Scientist: The target is the DUF3240 domain-containing protein from Colwellia, or possibly one domain of it: MPEQVIFTLNVPTELKDDVIDNLITFTSITGFNLKKINGYSKEHSQFDIAEQVAGYRAIYQIEVLIALKEVQHLKASLNPICQPAKLKYWLTPVIESAHF
The starting binder is a nanobody, numbered sequentially along the chain: QVQLQESGGGLVQAGGSLRLSCAASGSISILSRVDWDRQAPGKQRELVATISIGGRTKYADSVKGRFTISRDNAKNTVYLQMNSLKPEDTAVYYCNALRVGPGDEYYYYWGQGTQVTVSS

Predicted starting complex, target first:
């Protein structure tokens, strides 16, 4: 199994700053990347109650290079922020990570 | 069916303190953001304080250092501690909330307001 992974998390705008604050204080990483993206959902029928939610929303995608053994710690730290909204994350294996 | 209920308002002398509560009723997940707004007679509604699910807070300049917003996620309740109250703080105070649900759905909730009157 890989020693390191990219932990990727999609975050709605309203939760972005809380997630960033958590990552800034998390001790097992050296940094993270943040991207603004357009999120499209095939579950549009679940949004029809809020008439003005048609279309897409700007959301953020965060990528964190982290040791695989530390992922459970990171998830636990994010859980209070992310679990109520059931935010999606995934892990991508890293073959090699180094500096030139 | 889901409602926010404000409590804790009333009449208080200048320099006094009040604590407002905003409780969510019904079967809802933890609220993602809760705002306290206020509206004085003849004035526009203004944001007083906001708190996020992670505890990030913001305050209007007029209340910084005197008011403190806090939350108890276990009770789905948000508090506004108002110290060193001034007659200018007299208003109806409203709590409003946003919940971010699965699939990036946003749900908005509002209360009916609670009157705060600060006598000189």
């Amino acid at each position: 199994m890989p020693e390191q992974v990219i932990f990727t998390l999609n975050v709605p705008t309203e939760l972005k700053d809380d997630v960033i604050d958590n990552l800034i204080t998390f001790t097992s990483i050296t940094g993270f990347n943040l991207k603004k993206i357009n999120g499209y959902s095939k579950e549009h029928s679940q949004f029809d109650i809020a008439e003005q939610v048609a279309g897409y929303r700007a959301i953020y995608q965060i990528e964190v290079l982290i040791a695989l053994k530390e992922v459970q710690h990171l998830k636990a730290s994010l859980n209070p922020i992310c679990q109520p909204a059931k935010l999606k994350y995934w892990l991508t294996p890293v073959i090699e990570s180094a500096h030139f | 069916q889901v409602q926010l209920q404000e409590s804790g308002g009333g009449l208080v002398q200048a320099g006094g303190s009040l604590r407002l509560s905003c409780a969510a009723s019904g079967s809802i997940s933890i609220l993602s953001r809760v705002d306290w707004d206020r509206q004085a007679p003849g004035k526009q509604r203004e944001l007083v304080a906001t708190i996020s699910i992670g505890g990030r807070t913001k305050y209007a300049d007029s209340v910084k250092g005197r008011f403190t917003i806090s939350r108890d996620n276990a009770k789905n309740t948000v508090y506004l501690q108002m110290n060193s109250l001034k007659p200018e703080d007299t208003a109806v105070y409203y709590c409003n909330a946003l919940r971010v649900g699965p699939g990036d759905e946003y749900y908005y909730y509002w209360g009916q307001g609670t009157q705060v009157t600060v006598s000189s």
Every verdict on binding here comes from scoring a modelled interface, and the structures are computed too; nothing is measured.
The first round makes three edits together: S to T at position 29 in CDR1, S to I at position 52 in CDR2, and Y to M at position 106 in CDR3. In the starting design, S29 only grazes the target's P84, S52 hydrogen-bonds to the target's D18, and Y106 packs against its R57. Would this variant be preferred over the starting design for engaging the target?

Colleague: No, the starting design is predicted to bind far better, so it stays as the working design. The model doesn't settle on a reliable placement for the variant, so there are no new contacts to read. One plausible cost is at position 52, where isoleucine's side chain can't hydrogen-bond to D18, but three edits at once can't be separated.

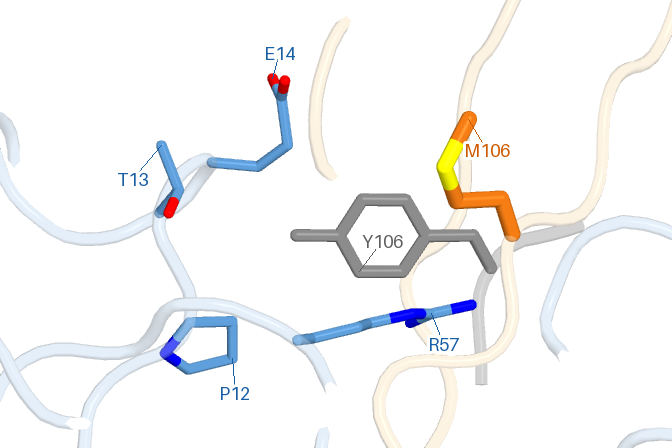
Y to M at position 106, laid onto the earlier design's pose, near P12, T13, E14 and R57; the old side chain is gray, the new one orange and the target's residues blue. Only one of the repeated predictions is pictured each time, with dashes for its possible hydrogen bonds; the discussion ignores those that don't recur across predictions.

Scientist: Next is a single edit in CDR3, E to K at position 105. E105 lies against the target's Q46. Is predicted binding enhanced?

Colleague: Yes, the prediction is that it is enhanced, and K105 joins the working design. Yet K105 packs on the same Q46, so the contacts don't explain the gain. Perhaps a positive charge simply suits a target surface rich in acidic residues, but that is a guess.

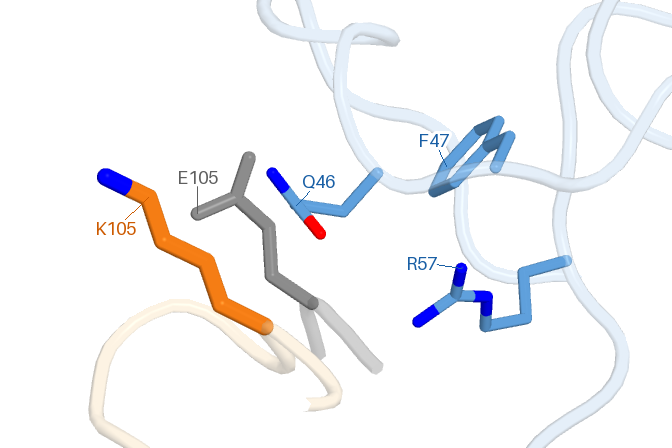
E to K at position 105, with the target's Q46, F47 and R57.

Scientist: Now the neighbouring position in CDR3: Y to R at position 106. In the working design, Y106 packs on the target's P12 and R57. Does the edit help or hurt?

Colleague: It helps, by the prediction, and R106 is carried forward. The arginine forms salt bridges with two acidic helix residues of the target, E14 and E51, and packs on E14 and R57. There is a price: it sits close to R57, which has the same charge, and the binder's own R33 gives up its salt bridge with E14. The likely reason for the net gain is the positive charge placed between two acids.

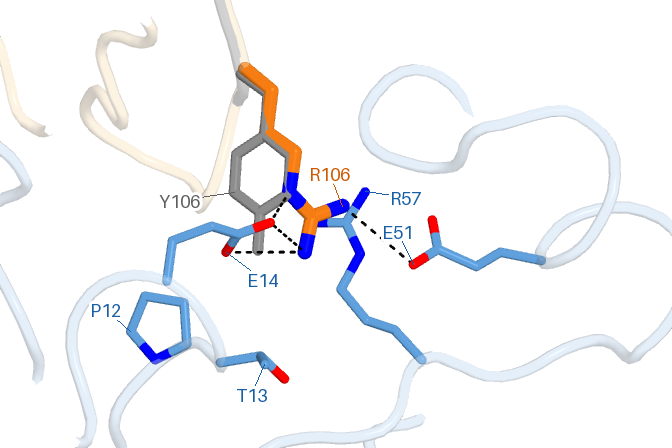
Y to R at position 106, with the target's P12, T13, E14, E51 and R57.

Scientist: This round combines I to V at position 30 in CDR1, G to S at position 54 in CDR2, and D to F at position 104 in CDR3. I30 packs on the target's P84. G54 hydrogen-bonds to D18 through its backbone. D104 packs on P12 and R57, with a salt bridge and a backbone hydrogen bond to R57, but it also sits near E14, a like charge. If the goal is tighter predicted binding, is the variant worth synthesizing?

Colleague: Yes, likely worth it: it is predicted to bind better, and all three edits enter the working design. V30 still packs on P84. S54 keeps the backbone bond and adds a side-chain hydrogen bond to D18, plus packing on D18 and I81. F104 trades its charge for broad packing on V11, P12, R57, I59 and L87, while the backbone of the binder's G103 now bonds to R57. The greasy patch around F104 probably favors an aromatic ring, but the round can't say which edit earned the gain.

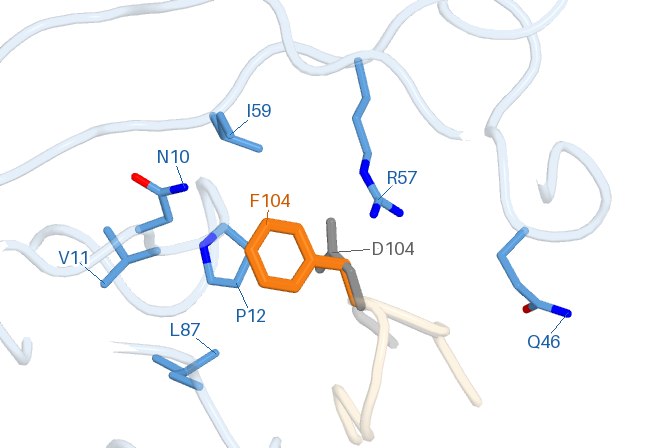
D to F at position 104, with the target's N10, V11, P12, Q46, R57, I59 and L87.

Scientist: Three more together: S to T at position 52 and S to L at position 54, both in CDR2, and G to K at position 103 in CDR3. S52 hydrogen-bonds to D18. S54 bonds to D18 through both backbone and side chain and packs on D18 and I81. G103 offers a backbone hydrogen bond to R57. Would this variant be preferred over the working design?

Colleague: No, the working design is predicted to bind better, and it stands. T52 keeps the bond to D18. L54 keeps only its backbone bond there, and packs on D18, N22 and I81. K103 even gains a salt bridge with the target's E43 and packing on Q46. One possible cost is a bulky, greasy leucine beside the charged D18, though the edits can't be told apart.

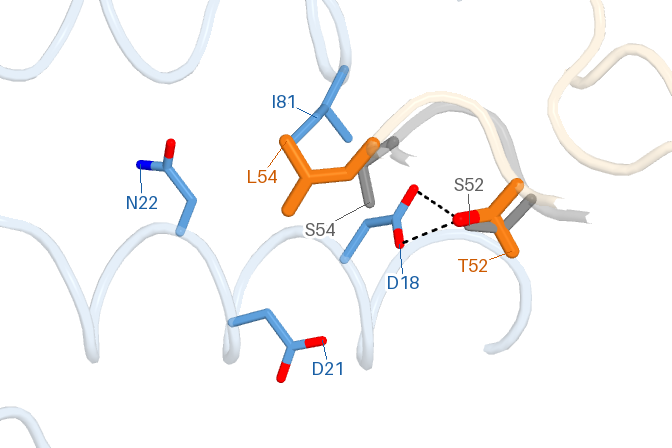
S to L at position 54 and S to T at position 52, with the target's D18, D21, N22 and I81.

Scientist: Then take position 52 alone, S to R. The serine's contact is that hydrogen bond to D18. Is predicted binding enhanced with arginine there?

Colleague: No, it is predicted to be diminished, so S52 stays. On paper R52 does more: a salt bridge and packing with D18, and a hydrogen bond to the backbone of E14. But its neighbours S54, R56 and F104 each lose a packing contact. The long side chain may be too big for this spot and disturb what surrounds it.

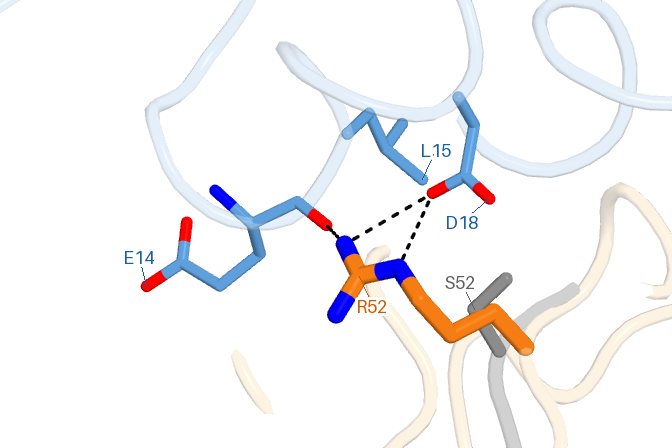
S to R at position 52, with the target's E14, L15 and D18.

Scientist: Back to CDR3, with L to F at position 98. L98 packs on the target's E14. Help or hurt?

Colleague: It hurts, according to the prediction, and L98 is kept. F98 packs on E14 just as leucine does, and R106 even picks up a salt bridge with the target's D48, so the contacts don't account for the loss. The ring's extra bulk could be a poor fit.

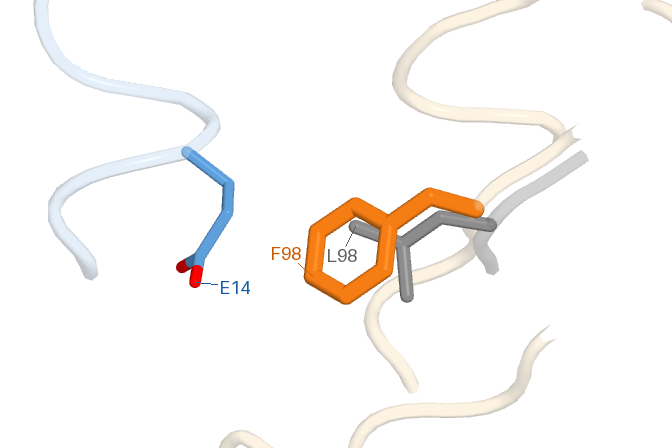
L to F at position 98, with the target's E14.

Scientist: Two positions along in CDR3, V to I at position 100. In the working design V100 packs on E14. Is it worth synthesizing in the hope of tighter predicted binding?

Colleague: Probably not; predicted binding looks unchanged, and V100 stays. I100 reaches further, packing on P12, E14, L15 and A85. The two side chains are so alike in character that the extra reach apparently counts for little.

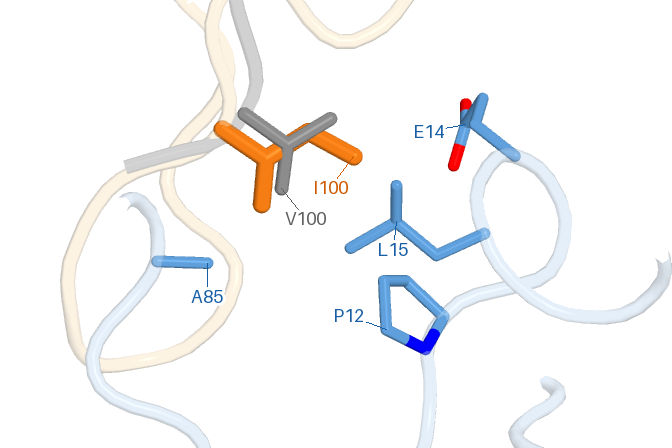
V to I at position 100, with the target's P12, E14, L15 and A85.

Scientist: What about V to R at position 30, V to R at position 100 and G to D at position 103, all at once? V30 packs on P84, V100 on E14, and G103 holds R57 through its backbone. Would this be preferred over the working design?

Colleague: No, the working design is predicted to be far better and is unchanged. The model finds no dependable placement for this variant, so its contacts can't be described. Swapping two small greasy side chains for long charged ones is a likely problem, but the round doesn't show which edit does the damage.

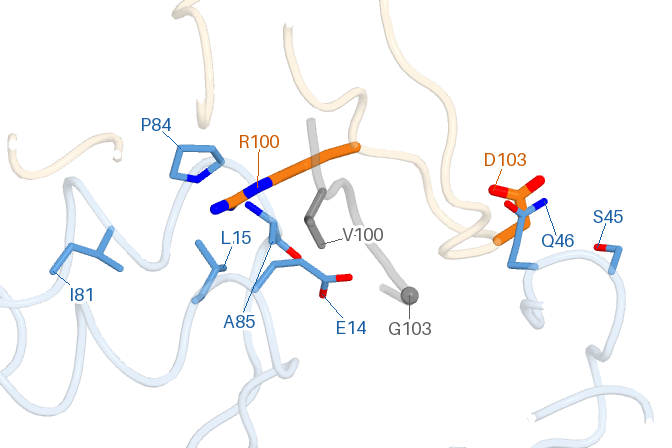
V to R at position 100 and G to D at position 103, laid onto the earlier design's pose, near E14, L15, S45, Q46, I81, P84 and A85.

Scientist: A small one in CDR1: S to A at position 32. The serine only brushes the target's L15. Is predicted binding enhanced?

Colleague: No, it is essentially unaltered in the prediction, and S32 remains. A32 brushes L15 in the same way. With so light a contact, losing the hydroxyl probably matters little.

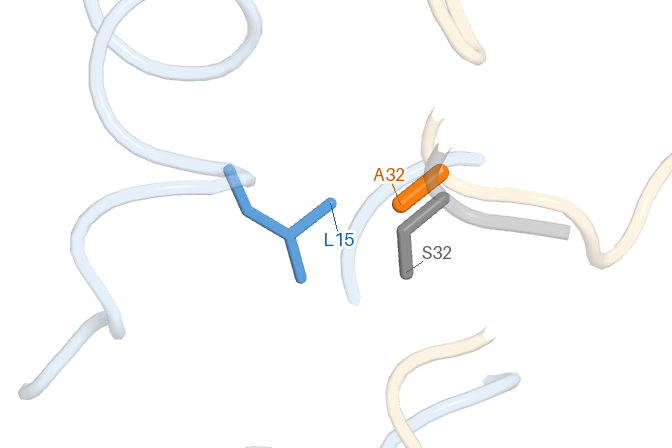
S to A at position 32, with the target's L15.

Scientist: Further along CDR3, Y to R at position 108. Y108 has no lasting contact with the target. Does the edit help or hurt?

Colleague: Neither, as far as the prediction goes, and Y108 stays. R108 finds no lasting contact either. The position is probably too remote from the target for its side chain to count.

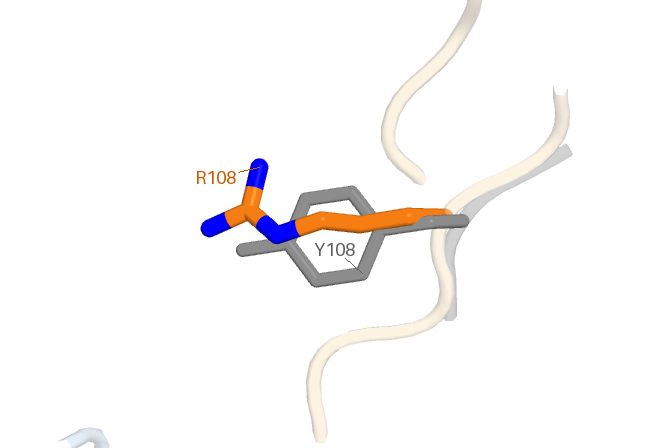
Y to R at position 108, where no target residue is close enough to be drawn.

Scientist: In CDR2, I to N at position 53. I53 packs on the target's D18 and I81. Is this variant worth making if the aim is a stronger predicted interface?

Colleague: No, it is predicted to bind far worse, so I53 is retained. N53 makes only glancing contact with D18, P80 and I81, and the neighbouring S54 loses its backbone hydrogen bond to D18. The likely reason is that a polar side chain is a poor replacement for a greasy one against I81.

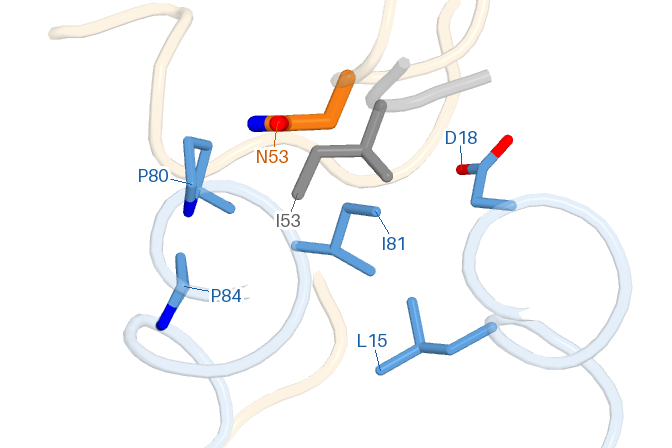
I to N at position 53, with the target's L15, D18, P80, I81 and P84.

Scientist: Now S to I at position 52 and I to A at position 53 in CDR2, with G to D at position 101 in CDR3. S52 hydrogen-bonds to D18, I53 packs on D18 and I81, and G101 skims P84 and A85. Would this variant be preferred over the working design?

Colleague: No, the prediction puts the working design far ahead, and it is kept. I52 packs on D18 but loses the hydrogen bond, A53 packs only on P80, and D101 still just skims P84 and A85. S54 also loses both its bonds to D18. Alanine is probably too small to fill isoleucine's place, though the other two edits may share the blame.

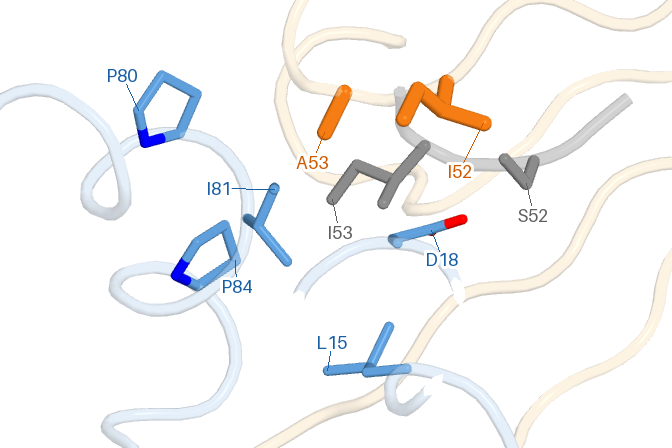
I to A at position 53 and S to I at position 52, with the target's L15, D18, P80, I81 and P84.

Scientist: Another set of three: S to G at position 54 in CDR2, and G to A at position 101 and F to Y at position 104 in CDR3. S54 bonds to D18 through backbone and side chain and packs on D18 and I81. G101 skims P84 and A85. F104 packs on V11, P12, R57, I59 and L87. Is predicted binding enhanced?

Colleague: No, predicted binding is essentially unaltered, and the working design keeps its residues. G54 retains only the backbone bond to D18, A101 makes the same faint contact, and Y104 keeps all of the phenylalanine's packing except V11. Tyrosine is still aromatic, which may be why the patch tolerates it. The lost S54 contacts bring no visible penalty, though another edit could be masking one.

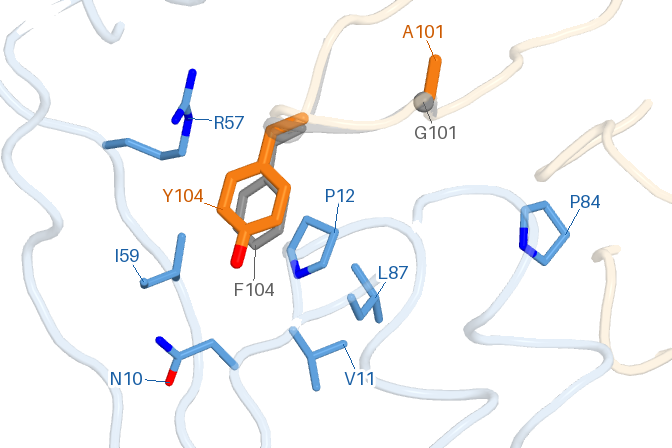
F to Y at position 104 and G to A at position 101, with the target's N10, V11, P12, R57, I59, P84 and L87.

Scientist: Position 98 again, this time L to I. The leucine packs on E14. Does it help or hurt?

Colleague: Neither, by the prediction; L98 stays. I98 merely grazes E14, while V100 gains packing on P12. Isoleucine is close to leucine in size and greasiness, which probably explains the tie.

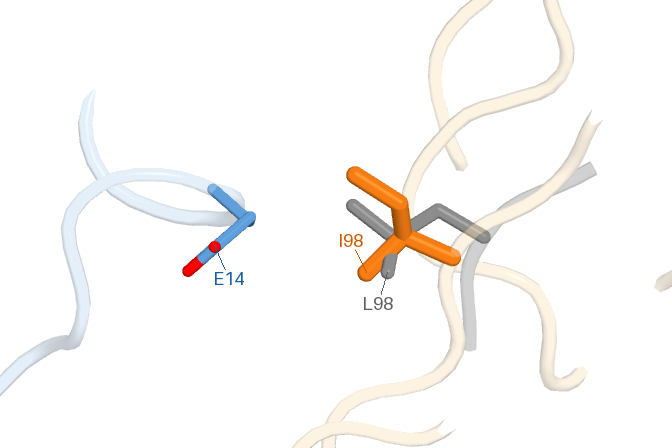
L to I at position 98, with the target's E14.

Scientist: And F to Y at position 104 by itself? F104 covers V11, P12, R57, I59 and L87. Is that worth synthesizing to improve on the predicted binding?

Colleague: Probably not; binding is predicted to be about the same, and F104 stays. Y104 loses V11 but holds the other four. R106 gains a salt bridge with D48 while moving close to the like-charged R57. The aromatic ring is probably what matters here, and the added hydroxyl does little.

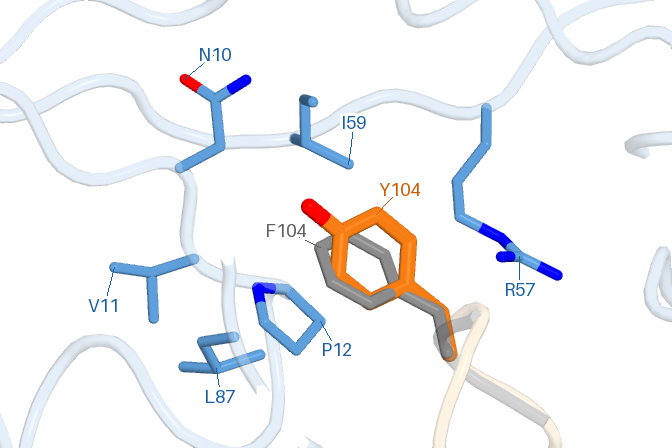
F to Y at position 104, with the target's N10, V11, P12, R57, I59 and L87.

Scientist: In CDR2, R to Y at position 56. R56 forms salt bridges with the target's D17 and D21 and packs on D17, D18 and D21. Would the tyrosine variant be preferred?

Colleague: No, the working design is predicted to bind better, and R56 stays. Y56 only skims D18, and both salt bridges are gone. An uncharged side chain probably can't replace arginine among three aspartates.

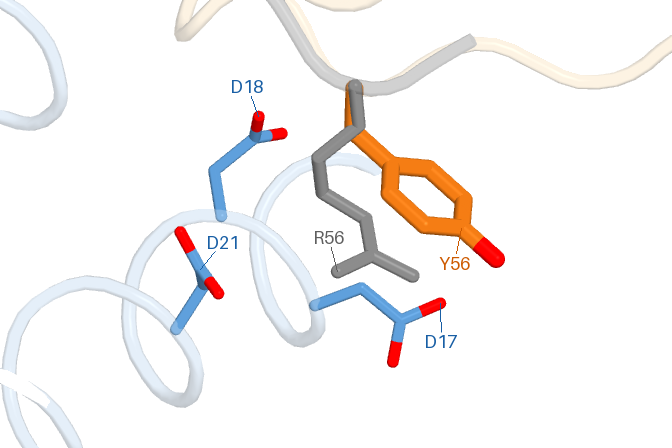
R to Y at position 56, with the target's D17, D18 and D21.

Scientist: So where does the working design end up?

Colleague: The overall best carries V30, S54, F104, K105 and R106, and is predicted to bind far better than the starting design. Its sequence: QVQLQESGGGLVQAGGSLRLSCAASGSISVLSRVDWDRQAPGKQRELVATISISGRTKYADSVKGRFTISRDNAKNTVYLQMNSLKPEDTAVYYCNALRVGPGFKRYYYWGQGTQVTVSS

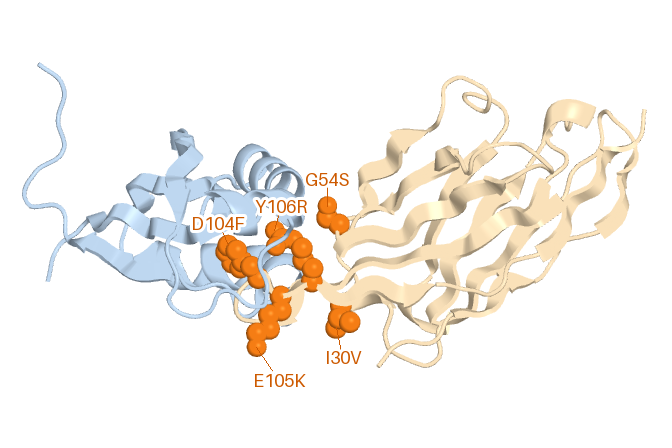
The whole final complex, with the target in pale blue, the binder in pale orange and the side chains that differ from the start as orange spheres.

Scientist: What, then, does this target want from a binder?

Colleague: The predictions favor matching two kinds of surface. One is acidic, on the target's helices. There they favor arginine at 56, facing D17 and D21, and arginine at 106, facing E14. Lysine also beats glutamate at 105, for reasons the contacts don't show.

The other is greasy. Position 53 wants isoleucine against I81: asparagine alone is predicted to be far worse, and alanine fails in a combination. Position 104 suits an aromatic ring over V11, P12, I59 and L87, with phenylalanine and tyrosine about equal, though phenylalanine's arrival was never tested alone. Positions 98 and 100 accept leucine or isoleucine, and valine or isoleucine, respectively.

At 52, keep the small serine that bonds to D18. Arginine alone is predicted to be worse, and the combinations with isoleucine or threonine all lose. Serine at 54 came in with a winning set, but its own worth is unproven, since glycine returned in a later set at no visible cost. Glycine at 103 holds R57 through its backbone, and both sets that replaced it lose.

What to avoid: polar or undersized side chains at 53, loss of the charge at 56, and extra bulk at 52 or 98. Arginine at 30 and 100 is also best avoided, with the caution that those two were only tried together. Positions 32 and 108 appear to matter little, at least for the one swap tried at each.